Interface changes in a minibinder against a HAD family hydrolase

The target is a HAD family hydrolase from the Bacteroidota/Chlorobiota group.

Target sequence: MIEFEVPGLRKFQLKNLVLDYNGTIAFDGELIPGVEKLLSELSKQLKIYIVTADTFNKVKDFQNLIEAEVHILPPEDQIKLKADFVEILGQDSTVVIGNGANDSKMLKVSALGIAVIGKEGASSKTLQNADIVCNSIEDALNLLLNPKLIIATLRQ

Starting binder sequence: SSESAREAIERFRRLLRRSENGDMSSSRFLFLFTFILSLFKDEDEGFKDYAEEIDYYEEKLKEAVGKDDEETLKAFREFAKRLLKELEERLAS

This is the structural model for those sequences.
Amino acid sequence: MIEFEVPGLRKFQLKNLVLDYNGTIAFDGELIPGVEKLLSELSKQLKIYIVTADTFNKVKDFQNLIEAEVHILPPEDQIKLKADFVEILGQDSTVVIGNGANDSKMLKVSALGIAVIGKEGASSKTLQNADIVCNSIEDALNLLLNPKLIIATLRQ
Amino acid sequence: SSESAREAIERFRRLLRRSENGDMSSSRFLFLFTFILSLFKDEDEGFKDYAEEIDYYEEKLKEAVGKDDEETLKAFREFAKRLLKELEERLAS
């Protein structure tokens, strides 16, 4: 569990990390360099979930590299489905990282929504729903490893 | 805990009703039901006896995703009804 308090906002007790795959932790079907190590460190404190529209075969090798649950989305209504996933999991204890338009509601309903621009860019709708916007997935994951940075950014 | 399991059973019941009433697509029902099953197997002392059954059905549900087969979906709903009833009976005892 990652626990911290943001003055003027709330206390955070994060237990779960939910990640999109393509455009967030992967580029062109391959894991972005450095992500494996950061997720391995985070898995000591957070349960990691990956929700993706990809086929299981494309993410199979990834699942051997880090401790995470992979959930393959059906093709319809992904915006609502991702949000339902976070609500069922426990929205008040879940941090979400994403970039695409289908992440927009998932970020909004989470305790902490982080948008990543990255090489593929980010949906403007997802940027609007985020609590924090990062230039890279490495920066986003490092925020979770160093909560003082989150406090400095969000304090009111 | 028994409170966490009861909450998950209530979520199963709501999902099943919505699926039967046509308020939820078959693919969405399959995904959410499979996800709640995966939470059961890891969380509750009272559910350790069901772990093998949950793993079996979780694999079958993953295999059905994306096939859009109405007969498979009907069979899955009947399975979900039987599993829900069994879980309710074990928690009530």

Every structure and outcome here reflects a computed picture of the interface rather than an experimental measurement.

Step 1 applies R11Y+R28L+F35M to the starting design, and the modelled interaction gets much weaker. Originally, binder Arg11 hydrogen-bonds to the backbone of target Ile88, Arg28 forms salt bridges with target Asp77 and Asp84, and Phe35 rests against target Tyr49, His71, Phe85, Ile88 and Leu89. The variant cannot be placed reliably, so the damage cannot be traced to one change.

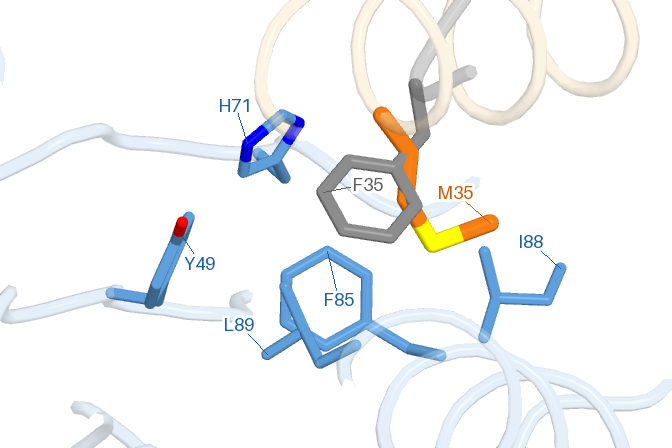
F35M beside target Tyr49, His71 and Phe85, with the old side chain gray, the new one orange and target residues blue. Here and below, any dashes link polar atoms that lie close in one sampled model; the text counts only contacts that most of the models share.

Step 2 tries R28F+L32R+F35Y, and the modelled interface deteriorates sharply, leaving no dependable binding geometry. Binder Leu32 had lain against target Leu81, Asp84 and Ile88. Arginine there brings a charge to a largely nonpolar contact, a plausible cost alongside the lost salt bridges of binder Arg28.

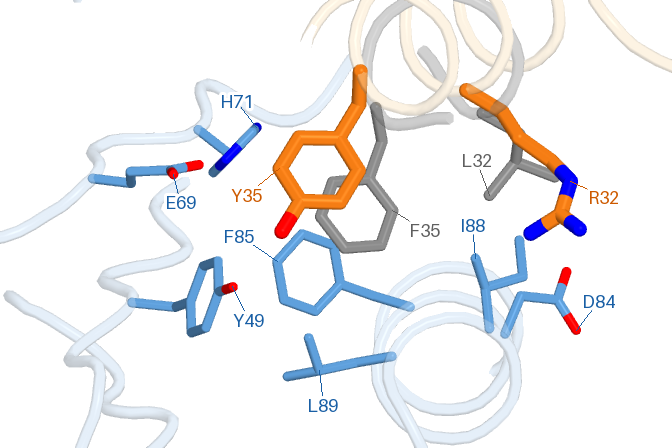
F35Y and L32R, overlaid on the earlier pose, near target Tyr49, Asp84 and Ile88.

With R28S+F31L+L39Y in step 3, the modelled interaction is essentially unchanged. Binder Phe31 had covered target His71, Ile72, Leu73, Pro74, Leu81 and Phe85, whereas leucine only grazes Leu73 and Leu81. Binder Ser28 hydrogen-bonds to target Asp84, and Tyr39 finds no lasting partner. New hydrogen bonds to target Lys80 and the Leu89 backbone may offset the lost packing. The starting design is retained.

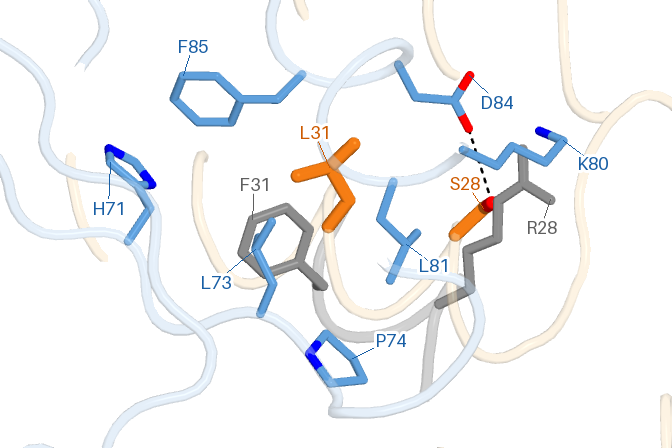
F31L and R28S with target Leu73, Leu81 and Asp84.

Step 4, R11Y+S27W+L39D, makes the modelled interaction far weaker. Binder Ser27 had only brushed target Pro74, and binder Leu39 target Tyr49 and Leu89. Bulk or charge at these margins may be unwelcome, or losing binder Arg11 may matter, but the new contacts are too uncertain to tell.

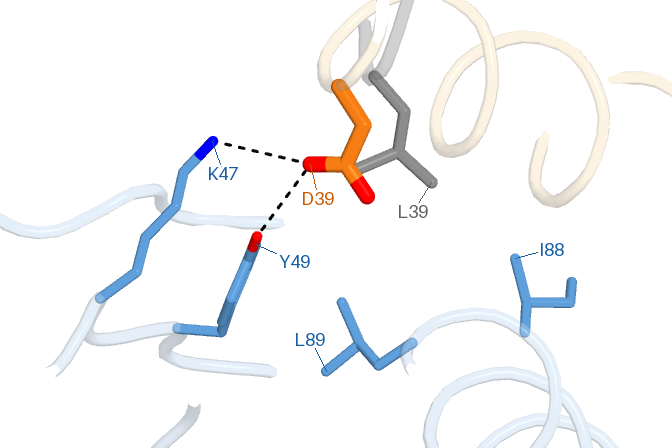
L39D near target Lys47, Tyr49 and Leu89.

In step 5, R11Y+R28K+S38P, the modelled interface deteriorates severely and no clear placement emerges. Lysine keeps the positive charge at binder position 28. Proline, replacing a serine that skims target Glu69 and His71, could distort the binder's second helix, though its effect is not isolated.

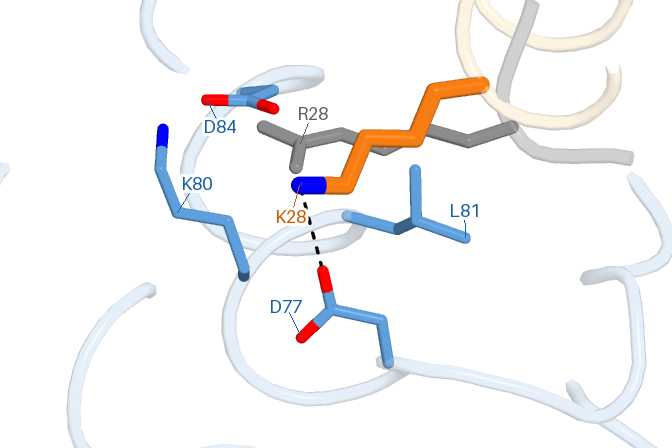
R28K with target Asp77, Lys80 and Asp84.

Step 6 introduces F31Q+L32R+I36H, and the modelled interaction becomes much weaker. All three binder positions had made hydrophobic contacts, Ile36 with target Ile88. Polar replacements probably suit this surface poorly, although the prediction offers no trustworthy arrangement to inspect.

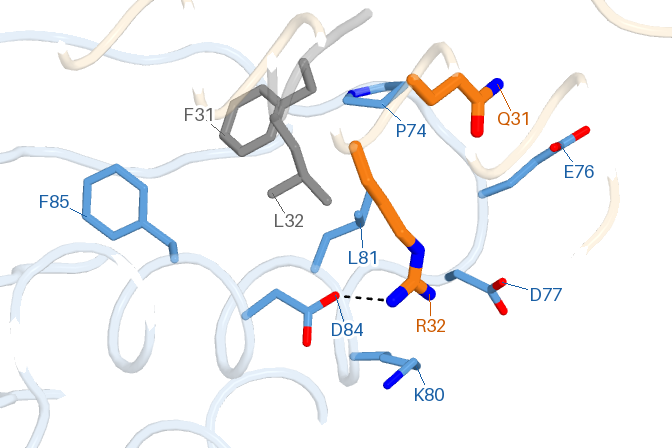
L32R and F31Q near target Pro74, Leu81, Asp84 and Phe85.

For S25R+L32S+F35Y, step 7, the modelled interface deteriorates greatly, and the binder's position is unresolved. Binder Ser25 had hydrogen-bonded to target Glu76. Serine at binder position 32 offers little surface to target Leu81 and Ile88, while tyrosine at 35 adds a hydroxyl that may be hard to accommodate.

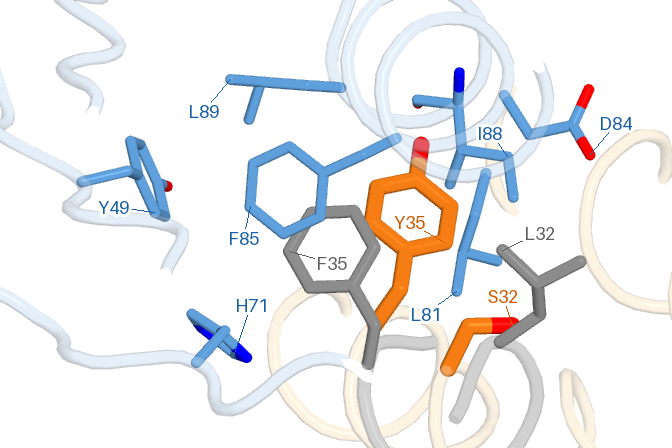
F35Y and L32S, overlaid on the earlier pose, with target Leu81, Phe85 and Ile88.

Step 8 makes R11L+L32M+F35L, giving a far weaker modelled interaction with no settled geometry. Binder positions 32 and 35 stay hydrophobic, so that property alone appears insufficient. Side-chain shape may matter, as may the hydrogen bond from binder Arg11, which a leucine side chain cannot make.

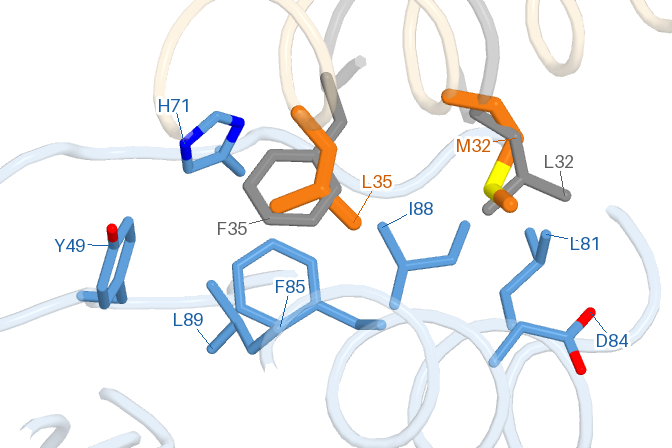
F35L and L32M with target Leu81, Phe85 and Ile88.

After S25I+F35R+L39N in step 9, the modelled interface deteriorates heavily. The variant's contacts cannot be read with confidence, but putting arginine where binder Phe35 met target Phe85, Ile88 and Leu89 would likely carry a penalty for burying charge.

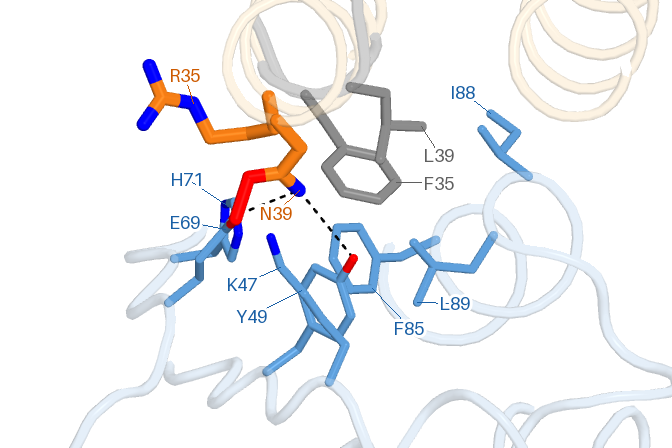
F35R and L39N near target Tyr49, Phe85 and Leu89.

Step 10 tests R11E+L32R+L39M, and the modelled interaction gets much weaker, without a credible docked arrangement. Binder Arg11 and Leu32 had both leaned on target Ile88, so replacing them together may undo the packing around that residue.

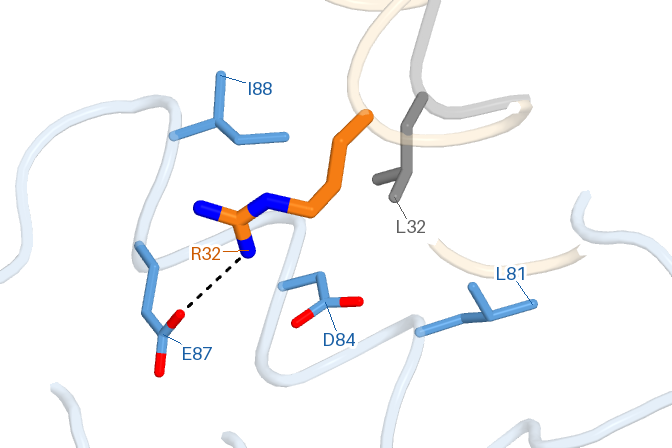
L32R with target Leu81, Asp84, Glu87 and Ile88.

Step 11, S25N+F35P+E45P, leaves the modelled interface about level and is not carried forward. Binder Pro35 still meets target Phe85, Ile88 and Leu89, but not Tyr49 or His71. Binder Asn25 loses the bond to target Glu76, and position 45 remains out of steady contact. New hydrogen bonds, from binder Thr34 to target His71 and binder Arg11 to the target Glu87 backbone, may compensate.

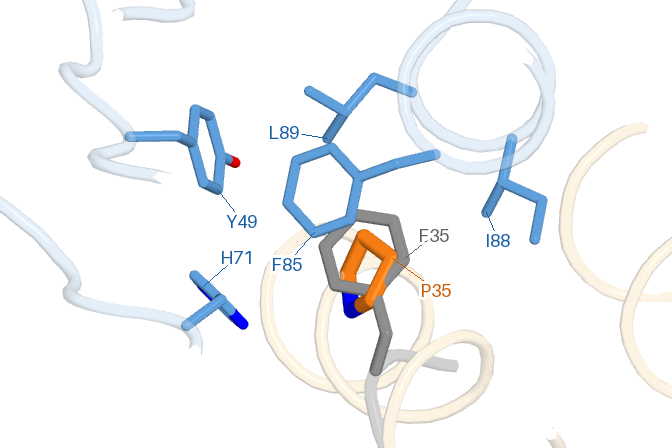
F35P with target His71, Phe85, Ile88 and Leu89.

Under R11N+F31M+D42R in step 12, the modelled interaction gets weaker. Binder Asn11 preserves the contacts with target Ile88. Binder Arg42 trades a salt bridge with target Lys47 for one with Glu69, still leaving a like charge nearby. Binder Met31 retains only target Pro74 from the broad phenylalanine footprint, a possible cost, though step 3 tolerated a similar loss.

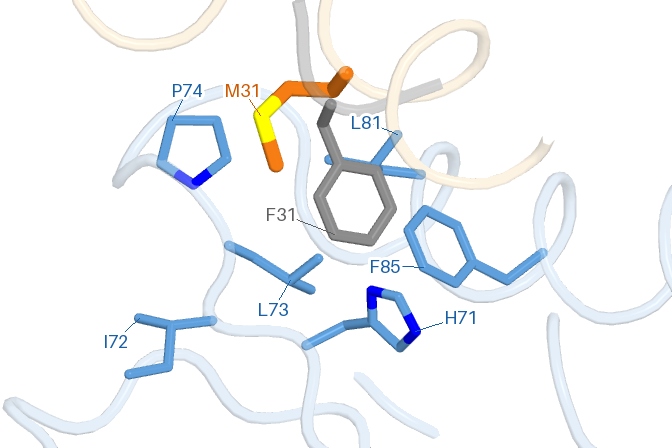
F31M with target His71, Pro74, Leu81 and Phe85.

Step 13 brings in S27R+F31W+L32Y, and the modelled interface deteriorates drastically. Binder Phe31 and Leu32 had shared target Leu81, and enlarging both may crowd it. No reliable placement is available to confirm this.

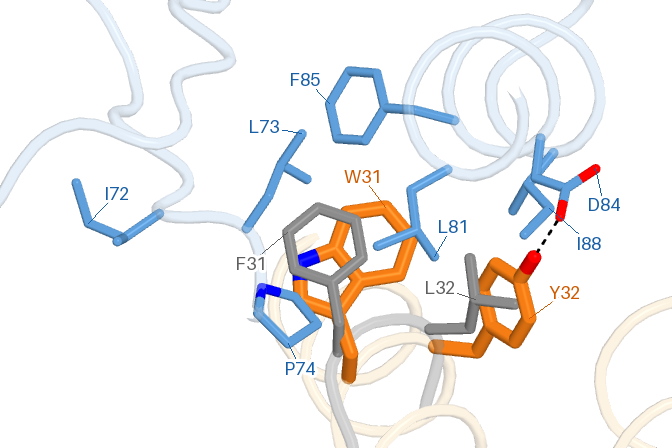
F31W and L32Y near target Leu73, Leu81 and Ile88.

In step 14, T34K+F35M+D42E, the modelled interaction gets stronger, making this the best design so far. Flexible, nonpolar Met35 of the binder keeps target His71, Phe85, Ile88 and Leu89 while releasing Tyr49. Binder Lys34 and Glu42 have no persistent partners, so both the bridge to target Lys47 and the like-charge approach to Glu69 disappear. Binder Ser38 now hydrogen-bonds to target Glu69, and binder Phe12 and Leu15 reach target Ile88 and Asp84, respectively. F35M also appeared in step 1, and it cannot take sole credit.

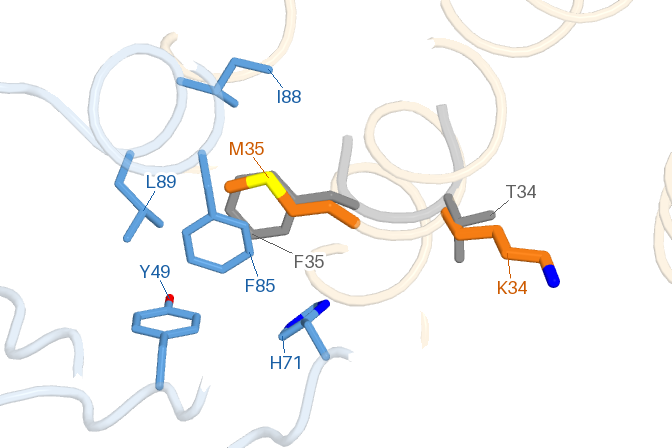
F35M and T34K with target His71, Phe85, Ile88 and Leu89.

Step 15 adds A8I+S27E+R28Q to that design, and the modelled interaction holds about steady. Binder Arg28 had paired with target Asp84 while lying near the like-charged Lys80. Glutamine instead hydrogen-bonds to the target Glu76 backbone and stays against Leu81, as binder Arg18 inherits both charged neighbours. Binder Ile8 and Glu27 contribute little contact. The exchanges appear to balance, and the changes are not kept.

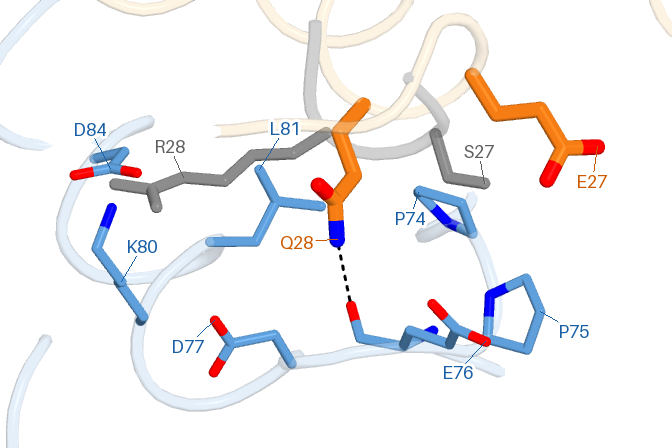
R28Q and S27E near target Pro74, Glu76, Lys80 and Asp84.

With R28M+M35T+S38N in step 16, the modelled interface deteriorates sharply. Binder Met28 lies against target Lys80 and Leu81 but cannot form a salt bridge. The shorter Thr35 reaches only target Phe85, and binder Asn38 loses the hydrogen bond to target Glu69. These losses plausibly add up.

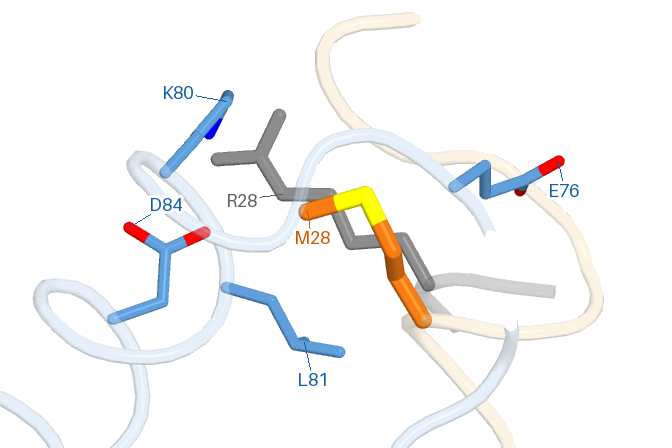
R28M with target Glu76, Lys80, Leu81 and Asp84.

Step 17, D23F+F31V+L32N, yields a much weaker modelled interaction. The binder shifts, and the salt bridge from its Asp23 to target Lys80 is gone. Binder Val31 reaches only target Pro74 and Leu81, while Asn32 hydrogen-bonds to target Asp84 but gives up Leu81. The new polar contact apparently cannot repay these losses.

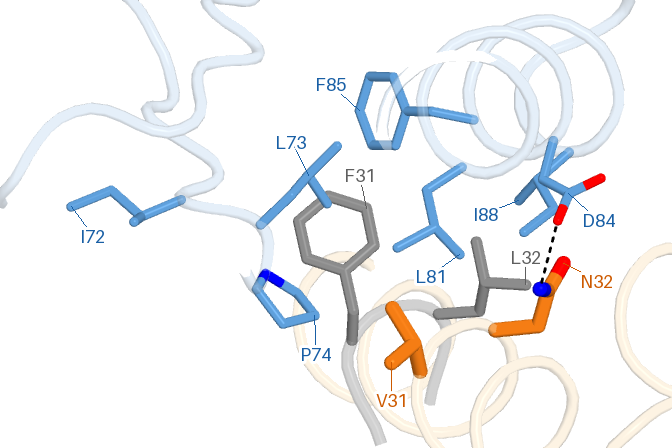
F31V and L32N with target Pro74, Leu81, Asp84 and Ile88.

Step 18 applies R28Q+E71K+F79A, and the modelled interface improves, so the changes are kept. Binder Gln28 again leaves target Lys80 and Asp84 for the Glu76 backbone, while keeping Leu81. The binder shifts, bringing its Arg11 against target Leu89 and its Arg14 into a hydrogen bond with the target Ile88 backbone. Binder positions 71 and 79, in the fourth helix, make no sustained target contact before or after. Since R28Q brought no net gain in the step 15 combination, they may act indirectly, but the contacts do not show how.

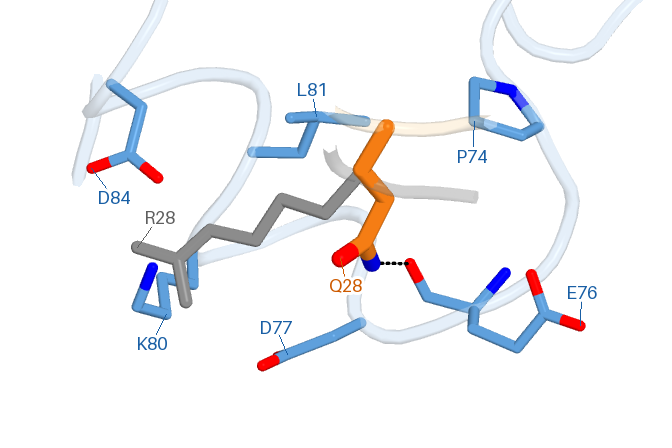
R28Q with target Glu76, Lys80, Leu81 and Asp84.

The best design overall carries R28Q+T34K+F35M+D42E+E71K+F79A from steps 14 and 18. Its interface is confidently predicted, and its modelled interaction is far stronger than that of the starting design.

Final binder sequence: SSESAREAIERFRRLLRRSENGDMSSSQFLFLFKMILSLFKEEDEGFKDYAEEIDYYEEKLKEAVGKDDEKTLKAFREAAKRLLKELEERLAS

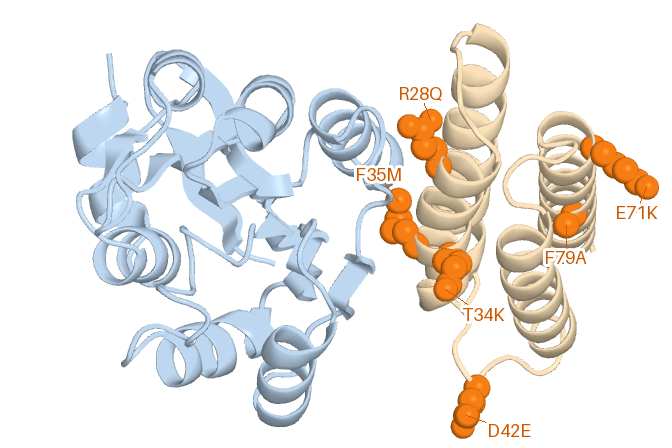
The whole final complex, target pale blue and binder pale orange, with side chains that differ from the start as orange spheres.

The predictions favor a hydrophobic face on the binder's second helix, covering target Leu81, Phe85, Ile88 and Leu89 and extending to His71 through Pro74. Binder Phe31 gives the broadest coverage, and every variant replacing Leu32 fares far worse. Binder position 35 suits a nonpolar residue that reaches target Phe85, Ile88 and Leu89 together, as methionine does, with binder Ile36 adding contact to Ile88.

Around this core, the predictions favor polar side chains with specific partners: binder Arg11 and Arg14 at the backbone of target Leu89 and Ile88, Arg18 at target Asp84 and Glu87, Gln28 at the target Glu76 backbone, and Ser38 at target Glu69. They disfavor charged or polar residues at binder positions 31, 32 and 35, and larger rings there. Because the changes always come in groups, these single-position preferences remain inferences.